Biochemist: A tryptophan sits on one helix of this site, in a largely helical, hydrophobic surface. What are the molecules?

Structural biologist: The target is an ERCC4 domain-containing protein from Archangiaceae, possibly just one domain of it, and the design is a 67-residue, three-helix minibinder. All structures and outcomes here are computed, with no affinity measured.

Biochemist: The target reads: MPSASHFEFDDSQWPLLIIRIPRTPTADEMEEYLARRLEYMKRHEHHVILYDTRELRLASNAMNQRQVEWLRKHDELILETLLGAVVIITSPLNRLTASAIMHFKKPTTPYSIASSMPDAVRWAADCLQQAGYFTEAHRIRQHFASSASGQSGA

The starting binder, our first baseline, reads: DDSREILKSMIKALKEARKRASGEERKPIQRAIDLLEDYLDDDDDYDEEELAQIVKNAEFLILLLQQ

Here is the predicted structure of the unmutated complex.
Amino acid sequence: MPSASHFEFDDSQWPLLIIRIPRTPTADEMEEYLARRLEYMKRHEHHVILYDTRELRLASNAMNQRQVEWLRKHDELILETLLGAVVIITSPLNRLTASAIMHFKKPTTPYSIASSMPDAVRWAADCLQQAGYFTEAHRIRQHFASSASGQSGA
Amino acid sequence: DDSREILKSMIKALKEARKRASGEERKPIQRAIDLLEDYLDDDDDYDEEELAQIVKNAEFLILLLQQ
């Protein structure tokens, strides 16, 4: 299935929410994403987000401004529900650029930039564990370990 | 243009952050400085557009991390 044309949400391992970012997000896709993201926040449940951005190529200033507006409007819900977020960036240039910018704009919630899905999942599970969600962290580690070849712990 | 000025401002801020950074934090800062300076030394319009796109993408990703 050619996917990359819209945002995809995977909540099958909730409270881990995995969101795949399309190659070239459109304004309509962005609005659908933001509305759906708000629906998850309205559950009023702690969660960790893993953003799979490996296909992203063409973000725009307009969409960045839209995210700023949305963040400002919903900051109380975000603070109430988001335990942390991790983003997968595989390009070394993109990862270094994002890391450098994050040194100047440190969010108040835990965050990470990972180079692979296994590393991102490990960080997300650690984040849940640090917040006291031990059963959920264990389930998530077990689920993703069974789908990969890694059979020894980190 | 605005993209080039943003990148120059980032380099200046990164160099100031490097002065305050310790050990392991210096490496990614220095790598980012080197990369941005290499791109800015090239007056190729393709390189400038590519760097501007990398910055837009990085900003997109940083905003996602706050949601």

What does Leu63Val do to the binder?

Structural biologist: It is predicted to be deleterious. Leu63, on the third helix, rests against the target's Asn64, Gln67, Val68 and Leu71. With the shorter valine, no reliable complex emerges, so there are no new contacts to compare.

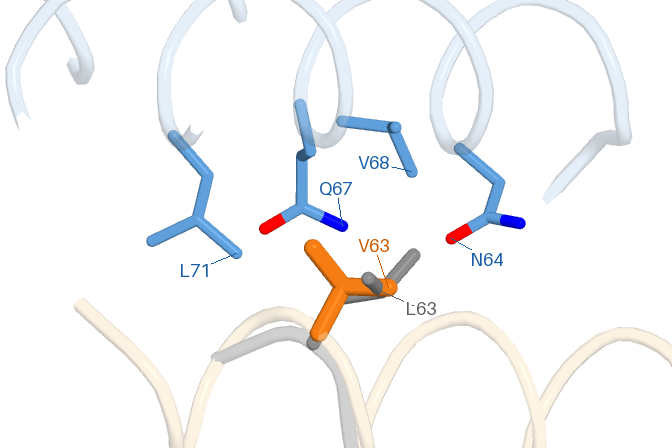
Leu63Val by target Asn64, Gln67, Val68 and Leu71, with the old side chain gray, the new orange and the target blue. These views use one predicted model apiece and draw its polar contacts as dashes; the discussion ignores those that don't recur across predictions.

Biochemist: And Ala58Val + Leu63Gly?

Structural biologist: This mutant scores below the baseline. On the same helix, Val58 meets the target's Asn94 and Thr97 where alanine made little contact, but Gly63 only grazes target Gln67 and Leu71. Either substitution could be responsible.

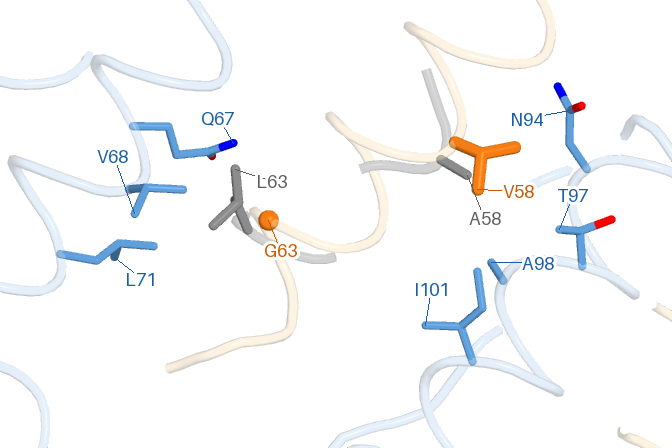
Ala58Val + Leu63Gly with target Gln67, Leu71, Asn94 and Thr97.

Biochemist: What about Ile29Phe + Lys56Asn?

Structural biologist: The pair is predicted to be beneficial and becomes the baseline. Ile29, on the second helix, had no consistent partner, whereas Phe29 reaches the target's Pro92 and Leu96. Asn56, on the third, keeps lysine's contacts with target Ser60, Asn61 and Asn64. An aromatic ring covering a nonpolar patch is a plausible explanation, though neither substitution is tested alone.

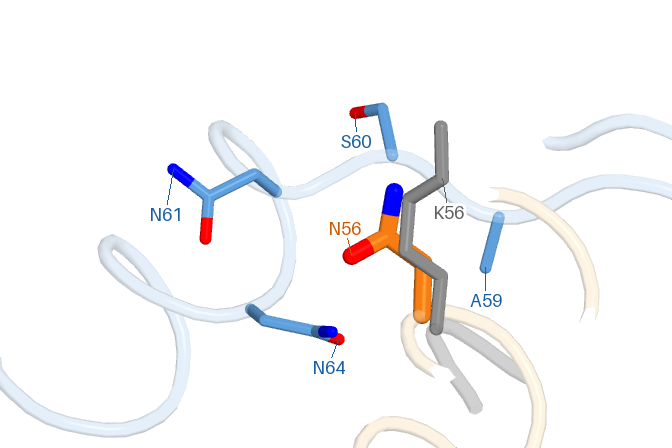
Lys56Asn beside target Ser60, Asn61 and Asn64.

Biochemist: How does Leu63Val fare in this background?

Structural biologist: Here it is predicted to be neutral, and the baseline stays. Valine keeps target Gln67 but gives up Asn64 and Val68, while the binder's Gln66 and Gln67 gain hydrogen bonds to the target's Lys105 backbone and Tyr51, respectively. Tolerance of valine seems to depend on the rest of the binder.

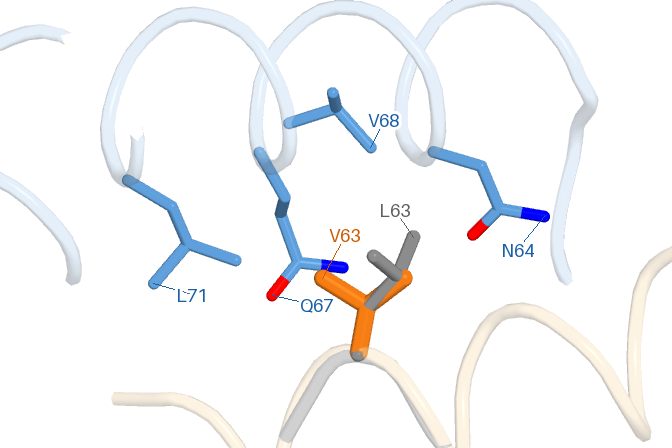
Leu63Val with target Asn64, Gln67, Val68 and Leu71.

Biochemist: Phe29His + Phe60Tyr?

Structural biologist: That scores below the baseline. His29 holds target Leu96 but loses Pro92. Tyr60, on the third helix, retains phenylalanine's neighbours, target Ile21, Met30, Leu56 and Ala59, and adds contacts with Asn64 and Gln67. Both substitutions bring polar atoms to nonpolar surfaces, so either may carry the cost.

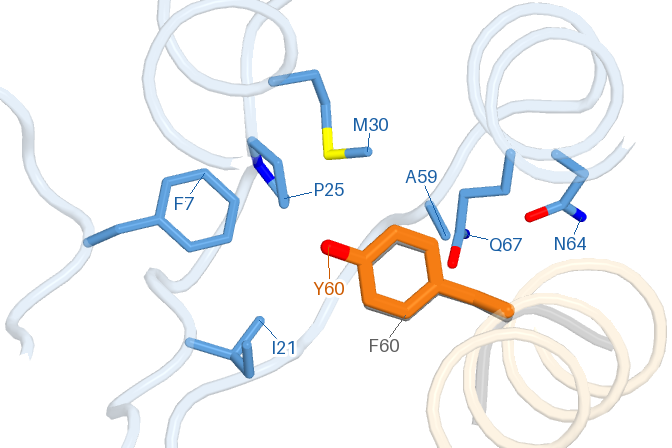
Phe60Tyr among target Ile21, Met30, Ala59, Asn64 and Gln67.

Biochemist: What happens with Leu14Trp?

Structural biologist: It scores far above the baseline and is carried forward. Leu14, on the first helix, touched target Leu96. Tryptophan instead lies against Leu93 and Thr97 and hydrogen-bonds to Thr97. Its broad ring with a polar NH probably suits this pairing of leucine and threonine. The binder's Phe29 also gains target Leu93, and its Ser9 bonds to the backbone of target Ala100.

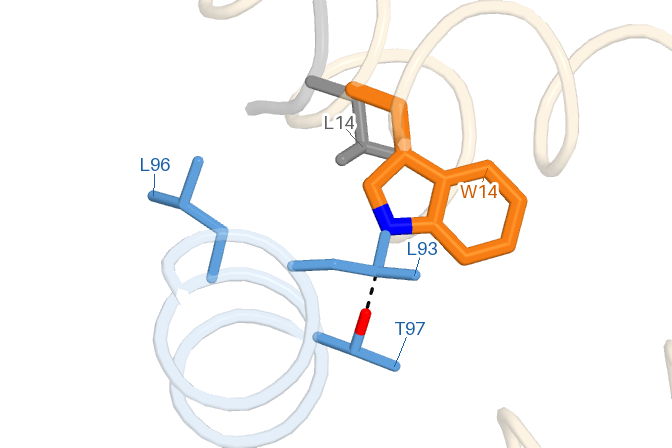
Leu14Trp with target Leu93, Leu96 and Thr97.

Biochemist: And Ala32Val + Gln67Asn?

Structural biologist: Strongly deleterious, by prediction. Ala32, on the second helix, only brushed target Leu93. The binder's terminal Gln67 hydrogen-bonded to the target's Tyr33, Gln67 and, through backbone, Arg37, and lay against Trp70 and Leu71. The mutant cannot be placed with confidence, leaving the cause unresolved.

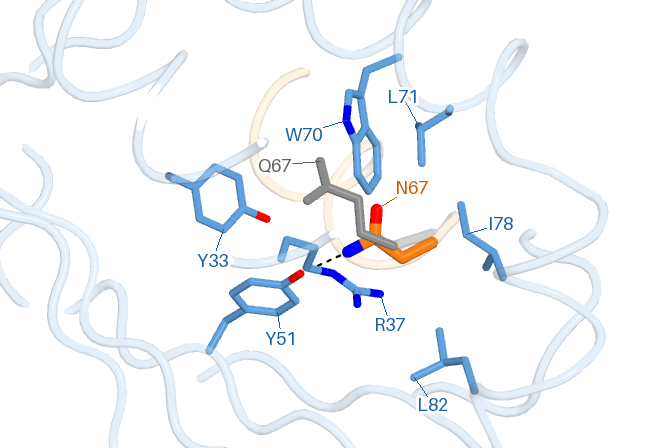
Gln67Asn near target Tyr33, Arg37, Trp70 and Leu71.

Biochemist: Ala32Val + Leu63Gly?

Structural biologist: It falls far below the baseline, again without a dependable model of the complex. Glycine removes the side chain that met target Asn64, Gln67 and Val68. Val32 is common to both unplaced double mutants, but that does not establish its share.

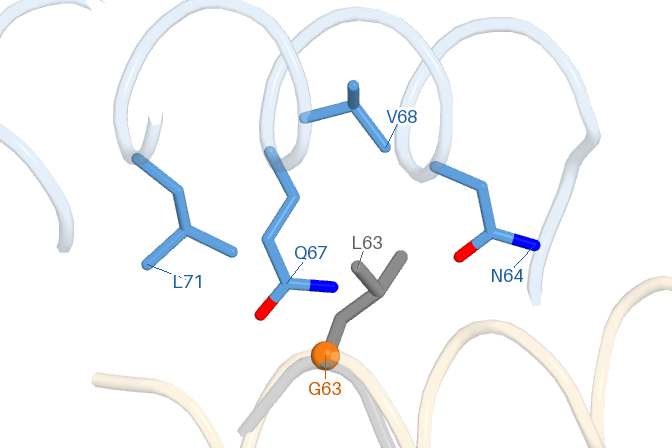
Leu63Gly by target Asn64, Gln67 and Val68.

Biochemist: What does Ala58Val do alone?

Structural biologist: It is predicted to be markedly deleterious. Valine keeps alanine's contacts with target Thr97 and Ala98 and adds Asn94, but the binder's Glu59 loses its salt bridge to target Lys105, and its Ile54 leaves target Leu93. I infer that the branched side chain crowds a close approach between helices.

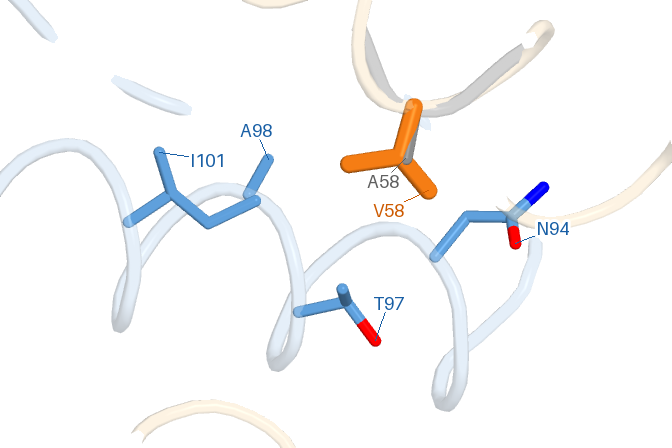
Ala58Val against target Asn94, Thr97 and Ala98.

Biochemist: Leu63Ala + Gln67Asn?

Structural biologist: This mutant scores far below the baseline. Ala63 retains only target Gln67. Asn67 loses all of glutamine's hydrogen bonds and touches target Leu82 instead. Both side chains are shorter, and either may lack the necessary reach.

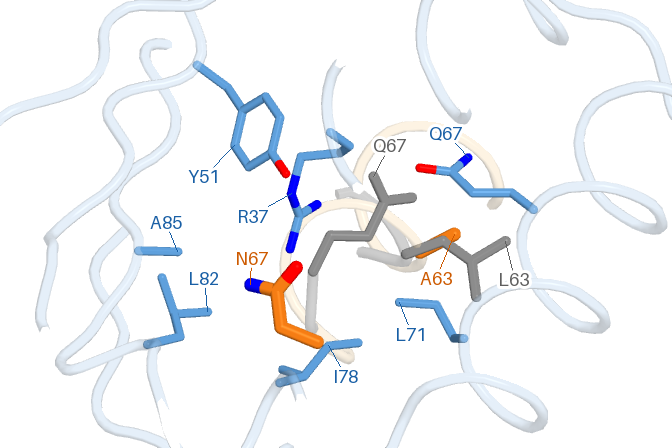
Leu63Ala + Gln67Asn with target Arg37, Gln67, Leu71 and Leu82.

Biochemist: How about Gln53Lys?

Structural biologist: The prediction is strongly deleterious. Gln53, on the third helix, lies against target Leu58. Lysine keeps that contact but brings a positive charge close to target Arg57, so repulsion may contribute.

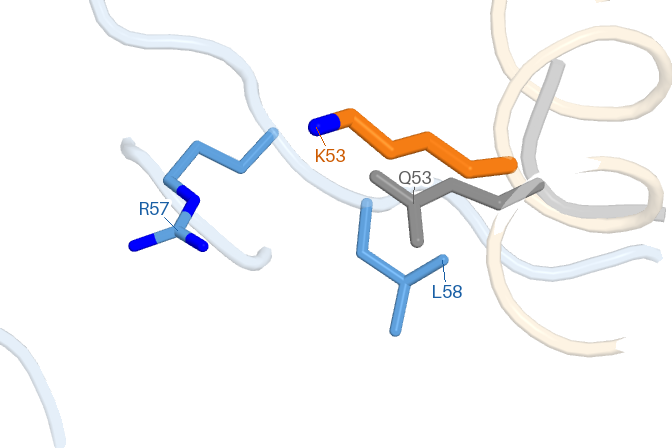
Gln53Lys beside target Arg57 and Leu58.

Biochemist: And Leu63Gly by itself?

Structural biologist: It scores far below the baseline. Leucine's packing against target Asn64, Gln67 and Val68 dwindles to glancing contact with Gln67 and Leu71. Glycine also tends to destabilize helices. Since valine can be tolerated, some nonpolar bulk on a firm helix may be what matters.

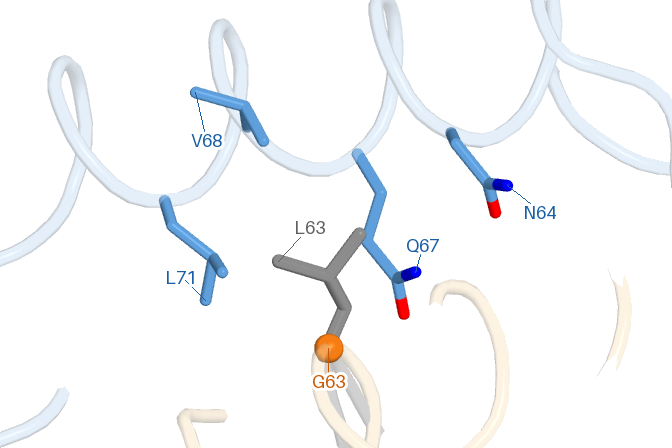
Leu63Gly with target Asn64, Gln67, Val68 and Leu71.

Biochemist: Trp14Leu + Gln53Lys?

Structural biologist: Together they are predicted to be highly deleterious. Leu14 touches target Ala100, giving up Leu93 and the Thr97 hydrogen bond. Lys53 stays on target Leu58 without the close approach to Arg57, so repulsion is not evident here. The outcome fits the earlier preferences for both tryptophan and glutamine.

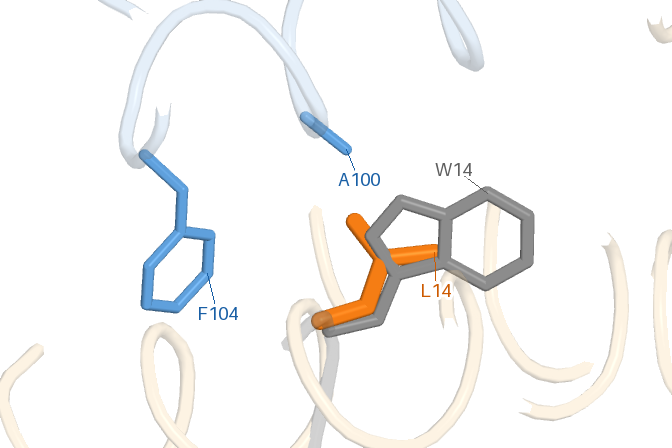
Trp14Leu with target Ala100 and Phe104, the old binder laid onto the new pose.

Biochemist: What of Ala13Tyr + Leu61Trp?

Structural biologist: That lands far below the baseline. Tyr13, on the first helix, meets target Ala100, which alanine hardly reached. Trp61, on the third, keeps target Thr53, Leu56, Ile89 and Asn94, adding Val87 and a hydrogen bond to Thr53. Yet the binder's Ala58 leaves target Ala98. Either large ring might shift the fit.

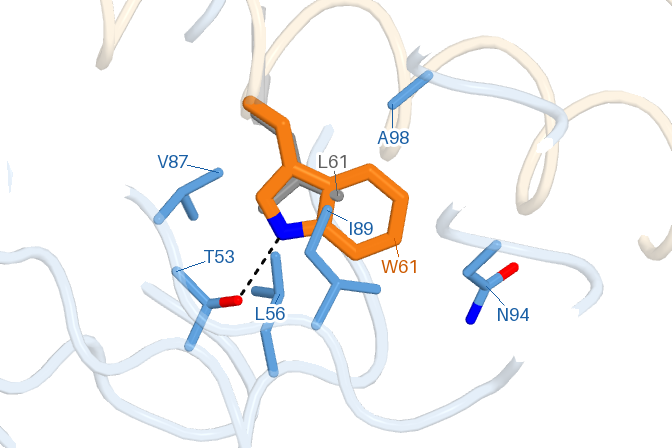
Leu61Trp among target Thr53, Leu56, Val87, Ile89 and Asn94.

Biochemist: Phe29Tyr?

Structural biologist: It is predicted to be deleterious. Tyrosine stays on target Leu93 and Leu96 but loses Pro92, as histidine did. That suggests this patch prefers a wholly nonpolar ring.

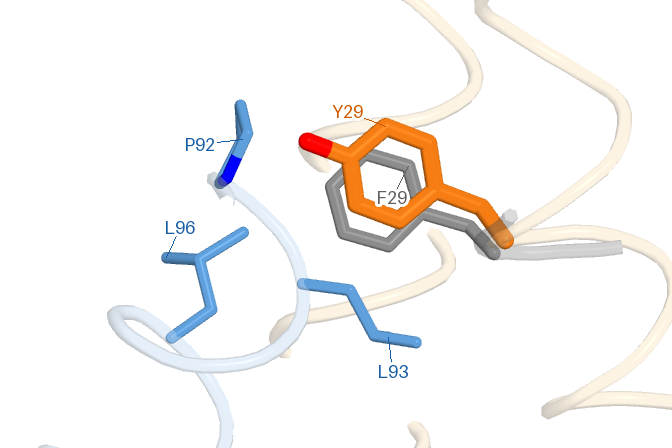
Phe29Tyr with target Pro92, Leu93 and Leu96.

Biochemist: Gln66Val + Gln67Asn?

Structural biologist: The pair scores far below the baseline. Val66, ending the third helix, keeps target Pro107 and trades Leu71 for Met102. Asn67 touches target Ile78, without glutamine's hydrogen bonds. Every mutant containing Asn67 fares poorly, although each carries another substitution.

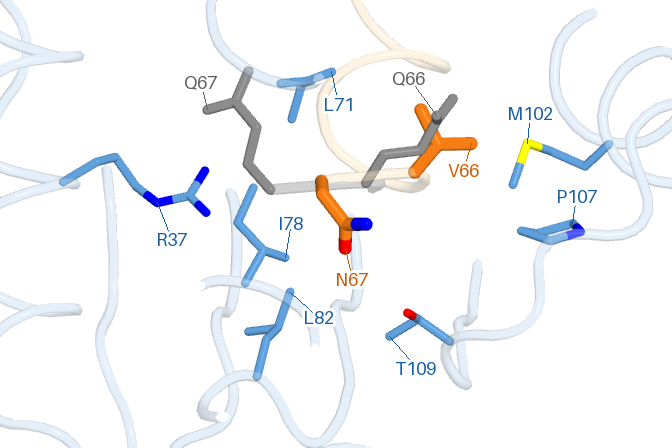
Gln66Val + Gln67Asn with target Leu71, Ile78, Met102 and Pro107.

Biochemist: And Asn56Glu?

Structural biologist: It is predicted to be strongly deleterious. Glutamate keeps the contacts with target Ser60 and Asn61 and the backbone hydrogen bond to Asn64. The binder's Ser9 loses its bond to target Ala100, but that happens in many mutants. The contacts do not explain this result.

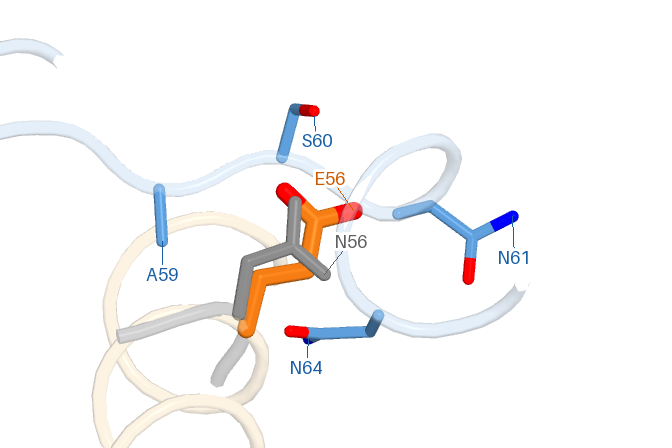
Asn56Glu beside target Ser60, Asn61 and Asn64.

Biochemist: Which design comes out best?

Structural biologist: Leu14Trp + Ile29Phe + Lys56Asn, which scores far above the start and has a confidently predicted interface: DDSREILKSMIKAWKEARKRASGEERKPFQRAIDLLEDYLDDDDDYDEEELAQIVNNAEFLILLLQQ

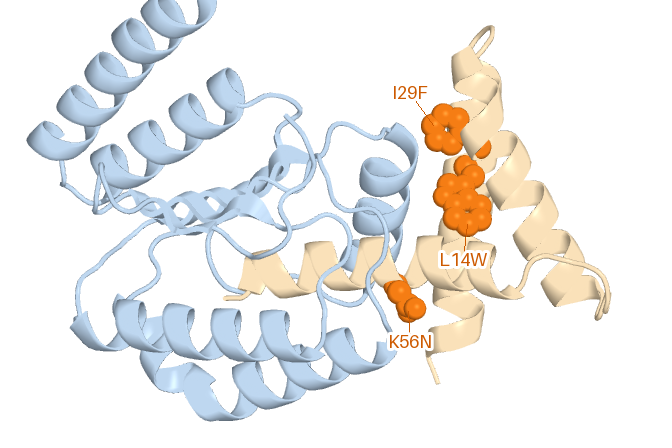
The final complex, target pale blue and binder pale orange, with side chains that differ from the start as orange spheres.

Biochemist: So what does this target want?

Structural biologist: The predictions favor aromatic cover for the target helix running from Pro92 to Thr97: binder Trp14, the best-supported gain, and Phe29 rather than tyrosine.

The binder's third helix carries most of the modelled interface. Phe60, Leu61, Ile62, Leu64 and Leu65 supply hydrophobic packing, though none is varied alone. Position 58 does best with small alanine, and position 63 with leucine, valine being tolerated in one background. Polar, uncharged Gln53 and Asn56 suit the stretch from target Arg57 to Asn61, and terminal Gln67 appears to have the reach to bond with target Tyr33 and Gln67.

The predictions argue against Lys53, Glu56, Val58 and Gly63 in the binder and, less certainly, against shortening its Gln67 or combining large rings at 13 and 61. Added contacts alone do not ensure a better predicted fit.